A proline on a surface helix marks the middle of this site on a DUF1203 domain-containing protein from Burkholderiales. Facing it is a helical minibinder of 74 residues. Nothing here was measured: the structures and outcomes all come from a structure prediction model.

Target: MDFRILGLDPAPFRPMFTMTDERLRELGALRVRIDSPRSAPDRITLDDAAPGETVLLLNHVHLEVESPYRGTHAIYVRENGGERFDRVNEVPSALRGRMLSVRAFDAAGMMVDADLVEGDRIEALIERLFAPPSVTYLQVHFARRGCYAARVERAAESSMTRS

Starting binder: GDDDDDDDEEEEKQYLKKNLLDFAEYLIDQFKEDGDEDNVKLVEERREDIKDGDITEDEQYKFFKFLLRFQRKR

In silico complex, binder last:
Amino acid sequence: MDFRILGLDPAPFRPMFTMTDERLRELGALRVRIDSPRSAPDRITLDDAAPGETVLLLNHVHLEVESPYRGTHAIYVRENGGERFDRVNEVPSALRGRMLSVRAFDAAGMMVDADLVEGDRIEALIERLFAPPSVTYLQVHFARRGCYAARVERAAESSMTRS
Amino acid sequence: GDDDDDDDEEEEKQYLKKNLLDFAEYLIDQFKEDGDEDNVKLVEERREDIKDGDITEDEQYKFFKFLLRFQRKR
């Protein structure tokens, strides 16, 4: 099957990059300077911020649903974020080399399945989790700290039956 | 070059306003996809109020917080 992995749209975050540290703190966000490679995976581009970059650390509602699984996690977003990752059948660099928790949701926002996988082998798990037609999307978390990473959807084929 | 700071401040002000309008448009597009015409209208009206106005940094921050209330409706 074809899958689509999505980073976050930058539009909600761009206004924050020019705010003062005081205003960011009022919003529950922090400006952080990165000093180590692969320590701050950006959720917009799904690539790691480089040492010397400044990022925002903020609480993000990644699952805004009317179910017990409504969820928030801390995320990083790069201050000069670049293009949102949005690719079919491609695994972004932020997911590779990391253990991932991949969670399957139905249309009501109930988690109906989940498993752990190394990011370099995620494709087979994506296919398995999407096998039930009731699964409408997946969410990927970094397994160590549990933070939200990315959304996965079935890629639309031009003749695919719509819901 | 040597002393362009006044131009930079105006460019930063316009860039910040543009980012707020882009965020509003992002929400409008989400509500259109959902068929939520009431929220489309509400956010469009507030966007138009800001688009043509010369608003302060405080007003920009308040508008950002207004928009954040709608982000949860995705």
């Amino acid at each position: 099957m074809d899958f689509r992995i999505l980073g976050l749209d930058p539009a909600p975050f761009r206004p924050m990059f020019t705010m003062t540290d005081e205003r960011l703190r009022e919003l529950g966000a922090l400006r952080v300077r990165i000093d180590s490679p692969r320590s701050a995976p950006d959720r917009i581009t799904l690539d790691d911020a480089a040492p010397g970059e400044t990022v925002l650390l903020l609480n993000h509602v990644h699952l805004e649903v009317e179910s017990p699984y409504r969820g928030t996690h801390a995320i990083y977003v790069r201050e000069n974020g670049g293009e949102r990752f949005d690719r079919v059948n491609e695994v972004p660099s932020a997911l590779r080399g990391r253990m991932l928790s991949v969670r399957a949701f139905d249309a009501a926002g109930m988690m109906v399945d989940a498993d752990l996988v190394e990011g370099d082998r995620i494709e087979a798990l994506i296919e398995r989790l999407f096998a039930p037609p009731s699964v409408t999307y997946l969410q990927v978390h970094f397994a160590r700290r549990g933070c939200y990473a990315a959304r996965v959807e079935r890629a639309a084929e031009s003749s695919m039956t719509r819901s | 070059g040597d002393d362009d700071d006044d131009d930079d401040e105006e460019e930063e002000k316009q860039y910040l306003k543009k980012n707020l309008l882009d965020f509003a448009e992002y929400l409008i597009d989400q509500f259109k996809e959902d068929g939520d015409e009431d929220n489309v209208k509400l956010v469009e009206e507030r966007r138009e109020d800001i688009k043509d106005g010369d608003i302060t940094e405080d007003e920009q921050y308040k508008f950002f917080k207004f928009l954040l209330r709608f982000q949860r409706k995705r």

Each step mutates the template, meaning the best binder so far. Mutated residues always belong to the binder.

## Step 1

Problem: Binder F23 rests on target A11, P12 and P15, and F64 on target P15, M16, M19 and L27. Binder E57 makes a backbone hydrogen bond with target R23, and K65 touches target L27. Is F23V/E57N/F64S/K65Y predicted to bind better or worse than the template?

Solution: Far worse, with no reliable pose. Shrinking two phenylalanines probably removes much of the nonpolar packing.

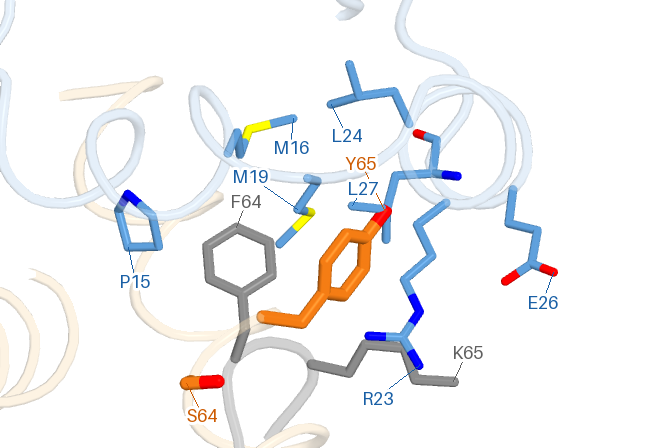
F64S/K65Y overlaid on the template's pose near target P15, M16, M19 and L27, with old side chains gray, new ones orange and target residues blue. These views use one predicted model apiece and draw its polar contacts as dashes; some don't hold up in repeat predictions, and the text doesn't count them.

## Step 2

Problem: Binder N19 lies against target R14 and P15, and Q71 against target P12. Does N19H/Q71N leave predicted affinity intact?

Solution: Yes, it is about the same, and the template stays. Both replacements keep their partners, suggesting some tolerance here. Binder Y15 picks up target T18, while E57 loses its hydrogen bond.

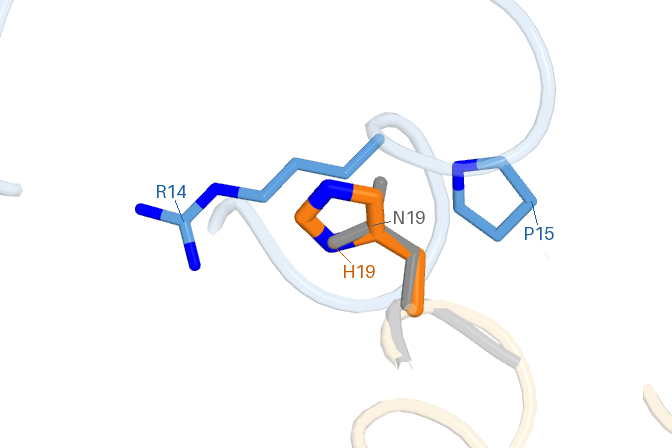
N19H beside target R14 and P15.

## Step 3

Problem: Binder L20 touches target P15, Y26 covers target D9, A11 and P12, and Q71 meets target P12. Binder Y61 lies on target M19, R23 and L27 and hydrogen-bonds to target E26. Any predicted binding penalty from L20A/Y26W/Y61F/Q71L?

Solution: Yes, a large one, and the binder cannot be placed confidently. Shortening L20 may leave a gap over the proline, but four simultaneous mutations obscure the cause.

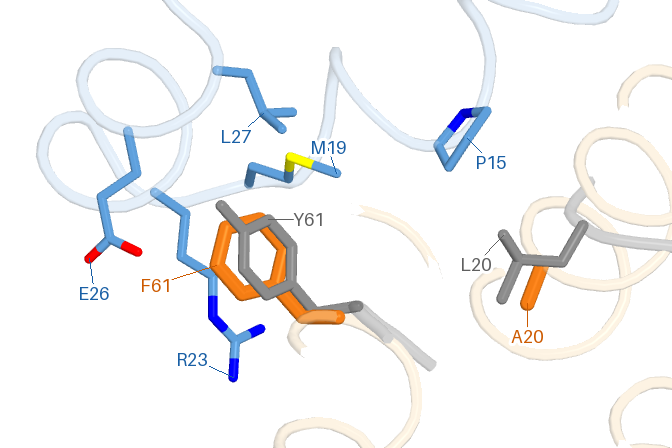
Y61F/L20A with target P15, M19, R23, E26 and L27.

## Step 4

Problem: Binder L20 meets target P15, D22 grazes target A11 and R14, Y61 covers the patch around target M19, and R72 touches target E64. Should L20K/D22P/Y61S/R72Y bind better or worse in the model?

Solution: Much worse, with no dependable pose. Proline may disrupt the binder's first helix, and serine cannot cover what a ring did.

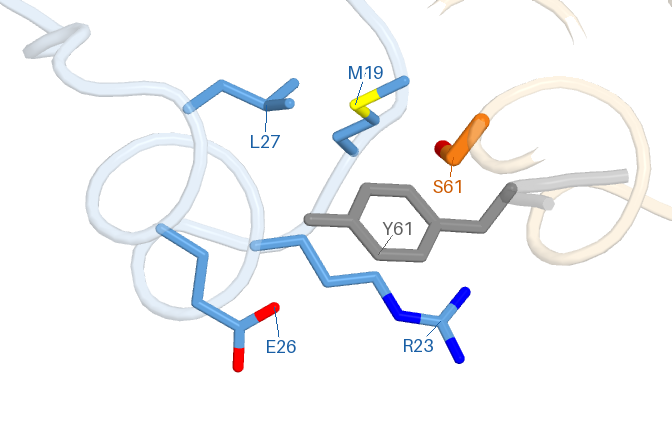
Y61S overlaid on the template's pose by target M19, R23, E26 and L27.

## Step 5

Problem: Binder F23 and Q71 both touch target P12, D58 forms a salt bridge with target R23, and R72 meets target E64. Does predicted affinity survive F23L/D58G/Q71F/R72G?

Solution: No, it drops sharply and the pose is uncertain. A ring and the bridging charge go together, and the glycines may loosen the third helix.

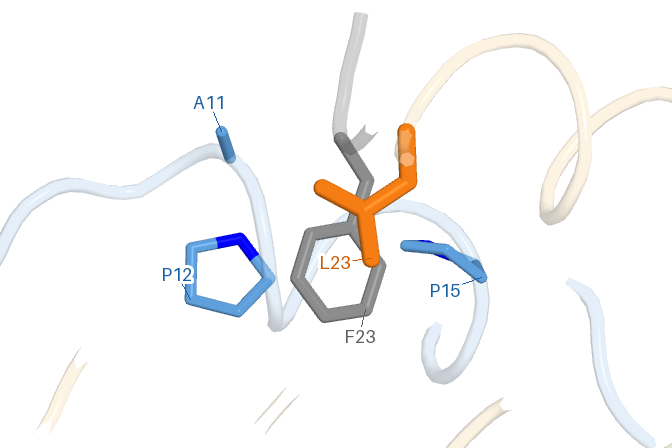
F23L with target A11, P12 and P15.

## Step 6

Problem: Binder E57 has its backbone hydrogen bond with target R23, and R74 brushes target E64. Any computed penalty from E57M/R74Q?

Solution: None, and no bonus, so the template stays. Neither new residue holds a contact, while binder Y15 reaches target T18. The old contacts appear dispensable.

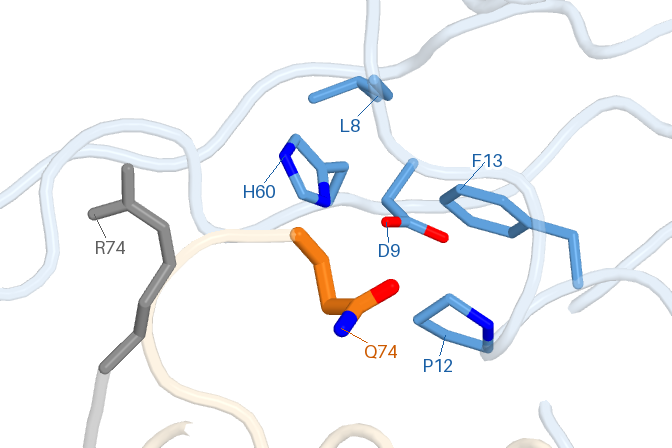
R74Q, with the old binder overlaid on the new pose, near target D9, P12, F13 and H60.

## Step 7

Problem: Binder Y26 covers target D9, A11 and P12, and E57 bonds with target R23. Does Y26G/E57R make predicted binding better or worse?

Solution: Far worse. Binder G26 holds no contact, R57 only skims target T18, and F23 slips off target P15, although Y15 gains T18. Since position 57 tolerated methionine, the missing ring is the likelier cause.

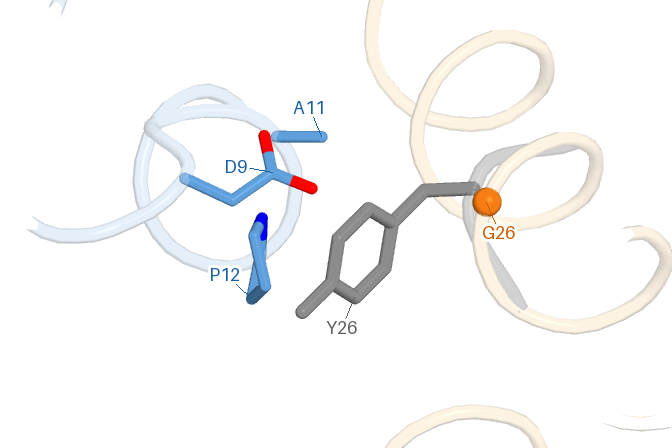
Y26G with target D9, A11 and P12.

## Step 8

Problem: Binder L16 touches target P15, and Y26 lies over target D9, A11 and P12. Is modelled affinity intact after L16Y/Y26A?

Solution: No, it falls. Binder Y16 adds target M19 and R72 adds target V61, but A26 scarcely reaches D9 and A11. Binder F23 again leaves target P15, and E57 loses its bond. The gains apparently cannot replace the ring at 26.

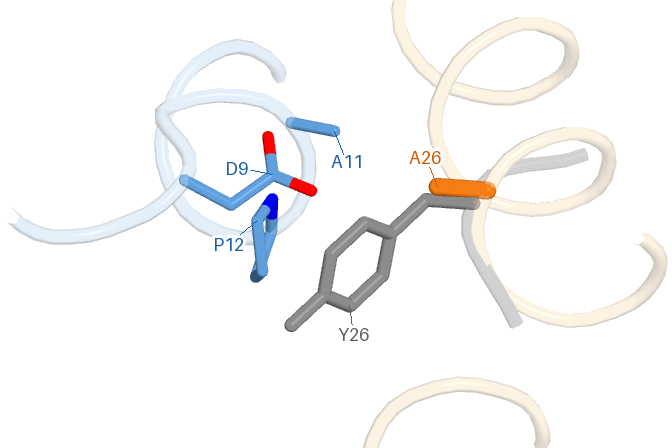
Y26A with target D9, A11 and P12.

## Step 9

Problem: Binder L16 and F23 share target P15, while R72 and, faintly, R74 touch target E64. Any predicted cost to L16N/F23Y/R72K/R74K?

Solution: Yes, a heavy one, with no trustworthy pose. The lysines preserve charge, so suspicion falls on the polar groups introduced over a nonpolar surface.

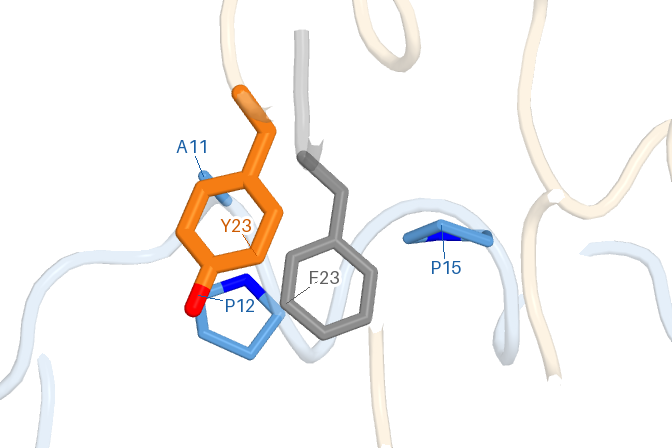
F23Y overlaid on the template's pose by target A11, P12 and P15.

## Step 10

Problem: Binder N19 touches target R14 and P15. Binder Y61 lies on target M19, R23 and L27, hydrogen-bonding to target E26. Is N19T/Y61F expected to bind better or worse?

Solution: Better, and it becomes the template. Binder T19 keeps both partners, F61 trades the hydrogen bond for packing against E26, and Y15 gains target T18. The ring seems to matter more than its hydroxyl, though neither mutation is isolated. Y61F also appeared in step 3, so that loss probably involved its companions.

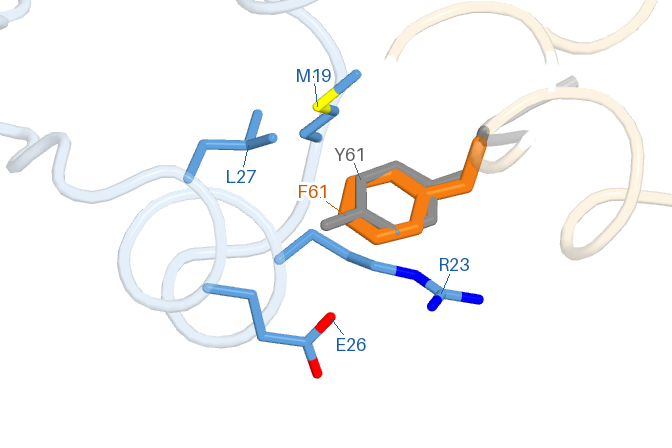
Y61F with target M19, R23, E26 and L27.

## Step 11

Problem: Binder Y26 covers target D9, A11 and P12, and F64 sits on target P15, M16, M19 and L27. Binder E12 and T56 have no steady contacts. Does E12R/Y26W/T56S/F64Y preserve predicted affinity?

Solution: It actually raises it, and all four mutations enter the template. Binder W26 adds a hydrogen bond to target D9, and Y64 adds one to the backbone of target P12. Both retain their packing, while R12 and S56 make no steady contact. The two new bonds plausibly explain the gain, but the credit cannot be divided.

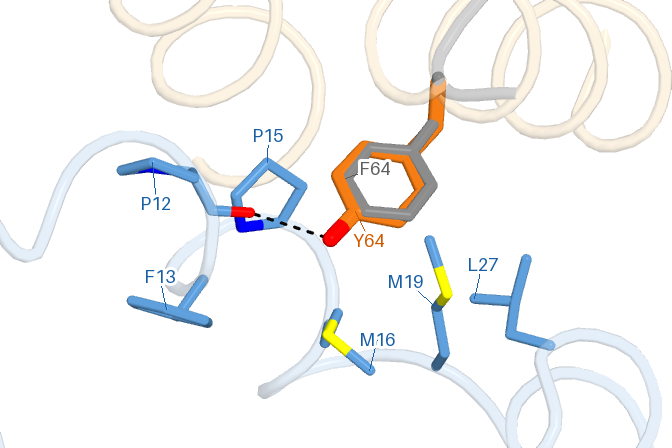
F64Y with target P12, P15, M16, M19 and L27.

## Step 12

Problem: Binder L20 touches target P15, F23 now rests on target A11 and P12, D58 pairs with target R23, and K73 grazes target E64. Any modelled penalty from L20V/F23W/D58T/K73F?

Solution: Yes, a large one. Binder V20 and W23 keep their partners and F73 finds target H60, but T58 reduces the salt bridge to a hydrogen bond and W26 loses target P12. The bulkier W23 may crowd its neighbor.

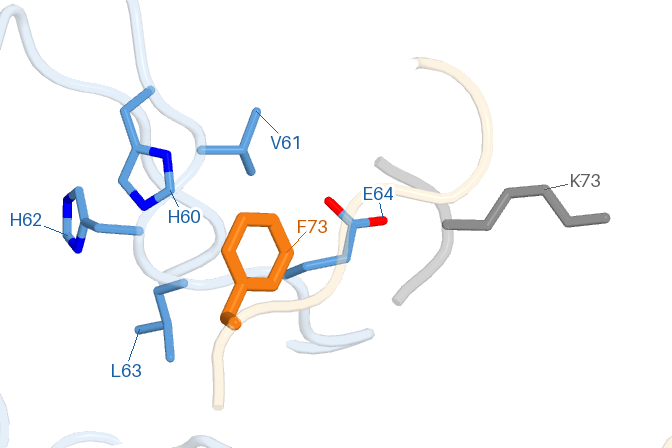
K73F, with the old binder overlaid on the new pose, near target H60, V61 and E64.

## Step 13

Problem: Binder Y15 touches target T18 and K65 touches target L27. Binder L68 and R74 skim target L27 and E64, respectively. Is predicted binding better or worse with Y15F/K65F/L68D/R74M?

Solution: Far worse, and no convincing pose emerges. One possible cause is the aspartate's charge beside the target's leucine.

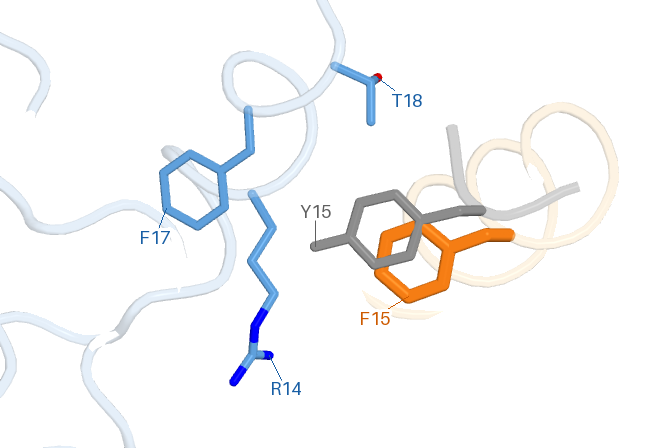
Y15F overlaid on the template's pose by target R14, F17 and T18.

## Step 14

Problem: Binder F23 rests on target A11 and P12, and F61 on target M19, R23, E26 and L27. Does F23I/F61I leave computed affinity intact?

Solution: No, it plunges, leaving the pose unresolved. Isoleucine is also nonpolar, so a flat ring's shape and reach probably matter at one or both positions.

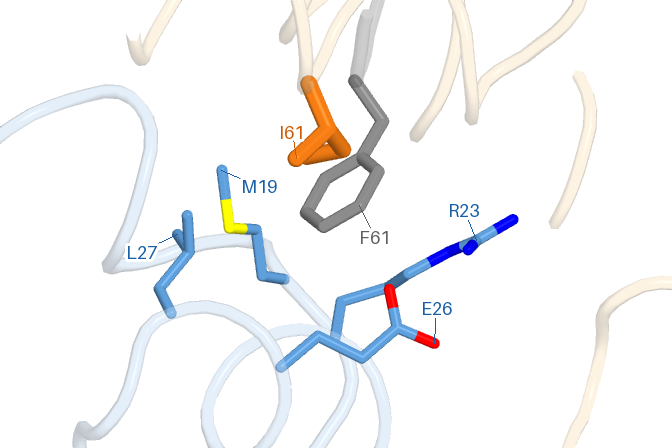
F61I with target M19, R23, E26 and L27.

## Step 15

Problem: Binder F23 meets target P12 and F61 covers the target's M19 patch, while R72 and R74 lightly brush the region of target E64. Any predicted penalty from F23Y/F61N/R72Y/R74S?

Solution: Yes, a severe one, with no reliable placement. Small, polar asparagine likely suits the patch poorly, and F23Y was also part of step 9's loss.

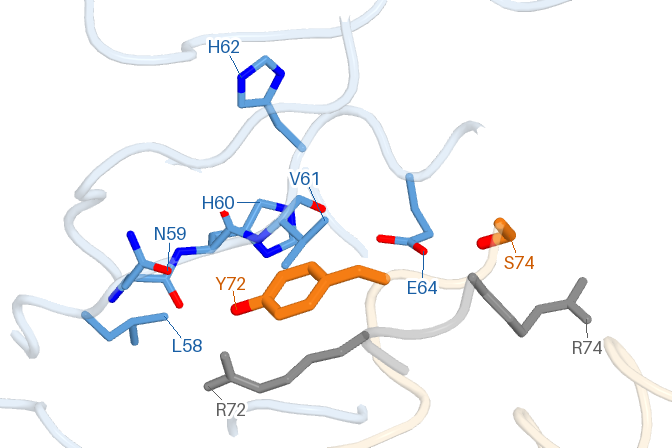
R72Y/R74S overlaid on the template's pose by target H60, V61 and E64.

## Step 16

Problem: Binder K13 and E37 make no steady target contact. Should K13R/E37M bind better or worse in the model?

Solution: Neither; it looks about equal, and the template stays. The replacements also lie outside the interface, which likely explains the tie.

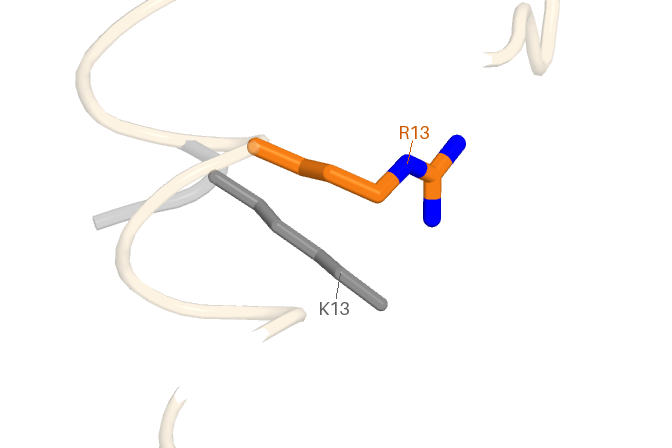
K13R, with no target residue close enough to draw.

## Step 17

Problem: Binder L20 touches target P15 and F23 touches target A11 and P12. Binder E57 and K73 graze target R23 and E64, respectively. Does predicted affinity hold with L20A/F23M/E57D/K73E?

Solution: No, it drops steeply. Binder A20 loses contact, and M23 shifts to target P12 and P15. Binder D57 makes a backbone hydrogen bond with target R23, L68 and R74 settle onto target L27 and E64, and E73 still only grazes E64. These peripheral gains apparently cannot offset thinner central packing.

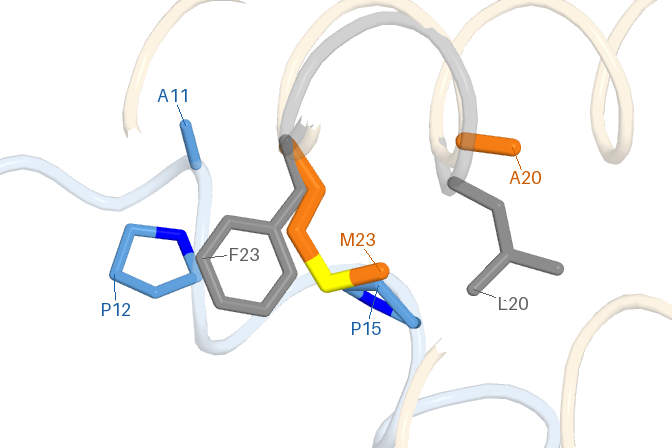
F23M/L20A with target A11, P12 and P15.

## Step 18

Problem: Binder Y15 leans on target T18, and L42, in the second helix, has no steady target contact. Any expected binding penalty from Y15G/L42K?

Solution: Yes, a penalty. Binder G15 hardly reaches T18, and K42 stays off the target. Lost packing may contribute, or either mutation may unsettle the binder's fold.

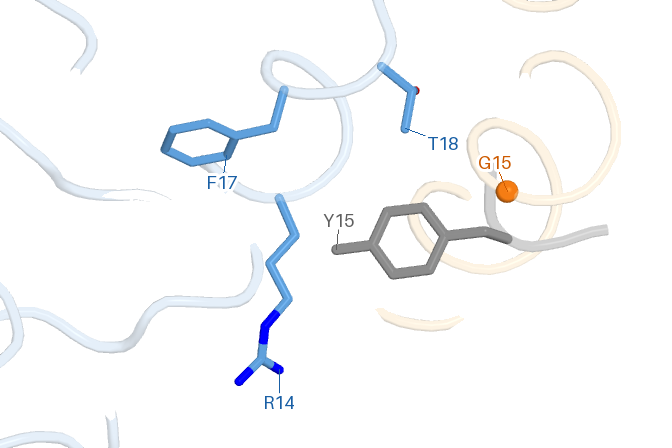
Y15G with target R14, F17 and T18.

## Step 19

Problem: Binder K65 touches target L27, and R72 skims target V61, E64 and R70. Is K65Y/R72N predicted to bind better or worse?

Solution: Worse. Binder Y65 keeps L27, and N72 touches E64 and hydrogen-bonds to the backbone of V61, but F61 loses target E26. The new ring may displace F61, though the contacts do not settle the cause.

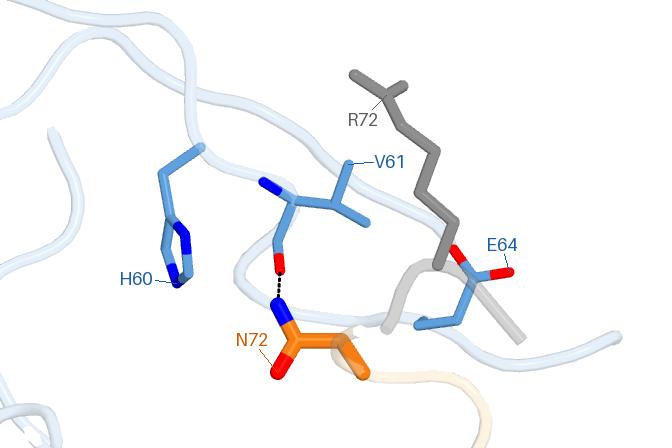
R72N, with the old binder overlaid on the new pose, near target H60, V61 and E64.

## What the target wants

The best design is the template from step 11, carrying E12R/N19T/Y26W/T56S/Y61F/F64Y. It has a confidently modelled interface and is predicted to bind better than the start.

Final binder: GDDDDDDDEEERKQYLKKTLLDFAEWLIDQFKEDGDEDNVKLVEERREDIKDGDISEDEQFKFYKFLLRFQRKR

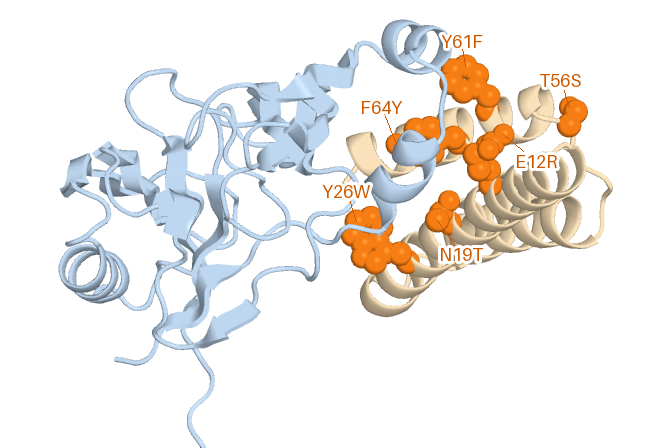
The final complex, with the target pale blue, the binder pale orange and side chains that differ from the start as orange spheres.

The predictions favor aromatic rings over the target's prolines and neighboring nonpolar residues. On the binder's first helix, that means F23 against target A11 and P12, and a large ring at 26, with tryptophan also hydrogen-bonding to target D9. Binder L16, T19 and L20 surround target P15, and Y15 reaches target T18.

On the third helix, they favor F61 over target M19, R23 and L27, and Y64, which combines packing with a bond to the backbone of target P12. Binder D58 supplies the charge opposite target R23, and K65 lies along target L27. Positions 13, 19, 37, 57, 71 and 74 tolerate at least some change.

The predictions argue against losing the rings at 26, 61 or 64. Every variant that replaces binder L20, F23, D58 or K65 also fares worse, though always alongside other mutations. Extra contacts near target H60, V61 and E64 never make up for a disturbed center.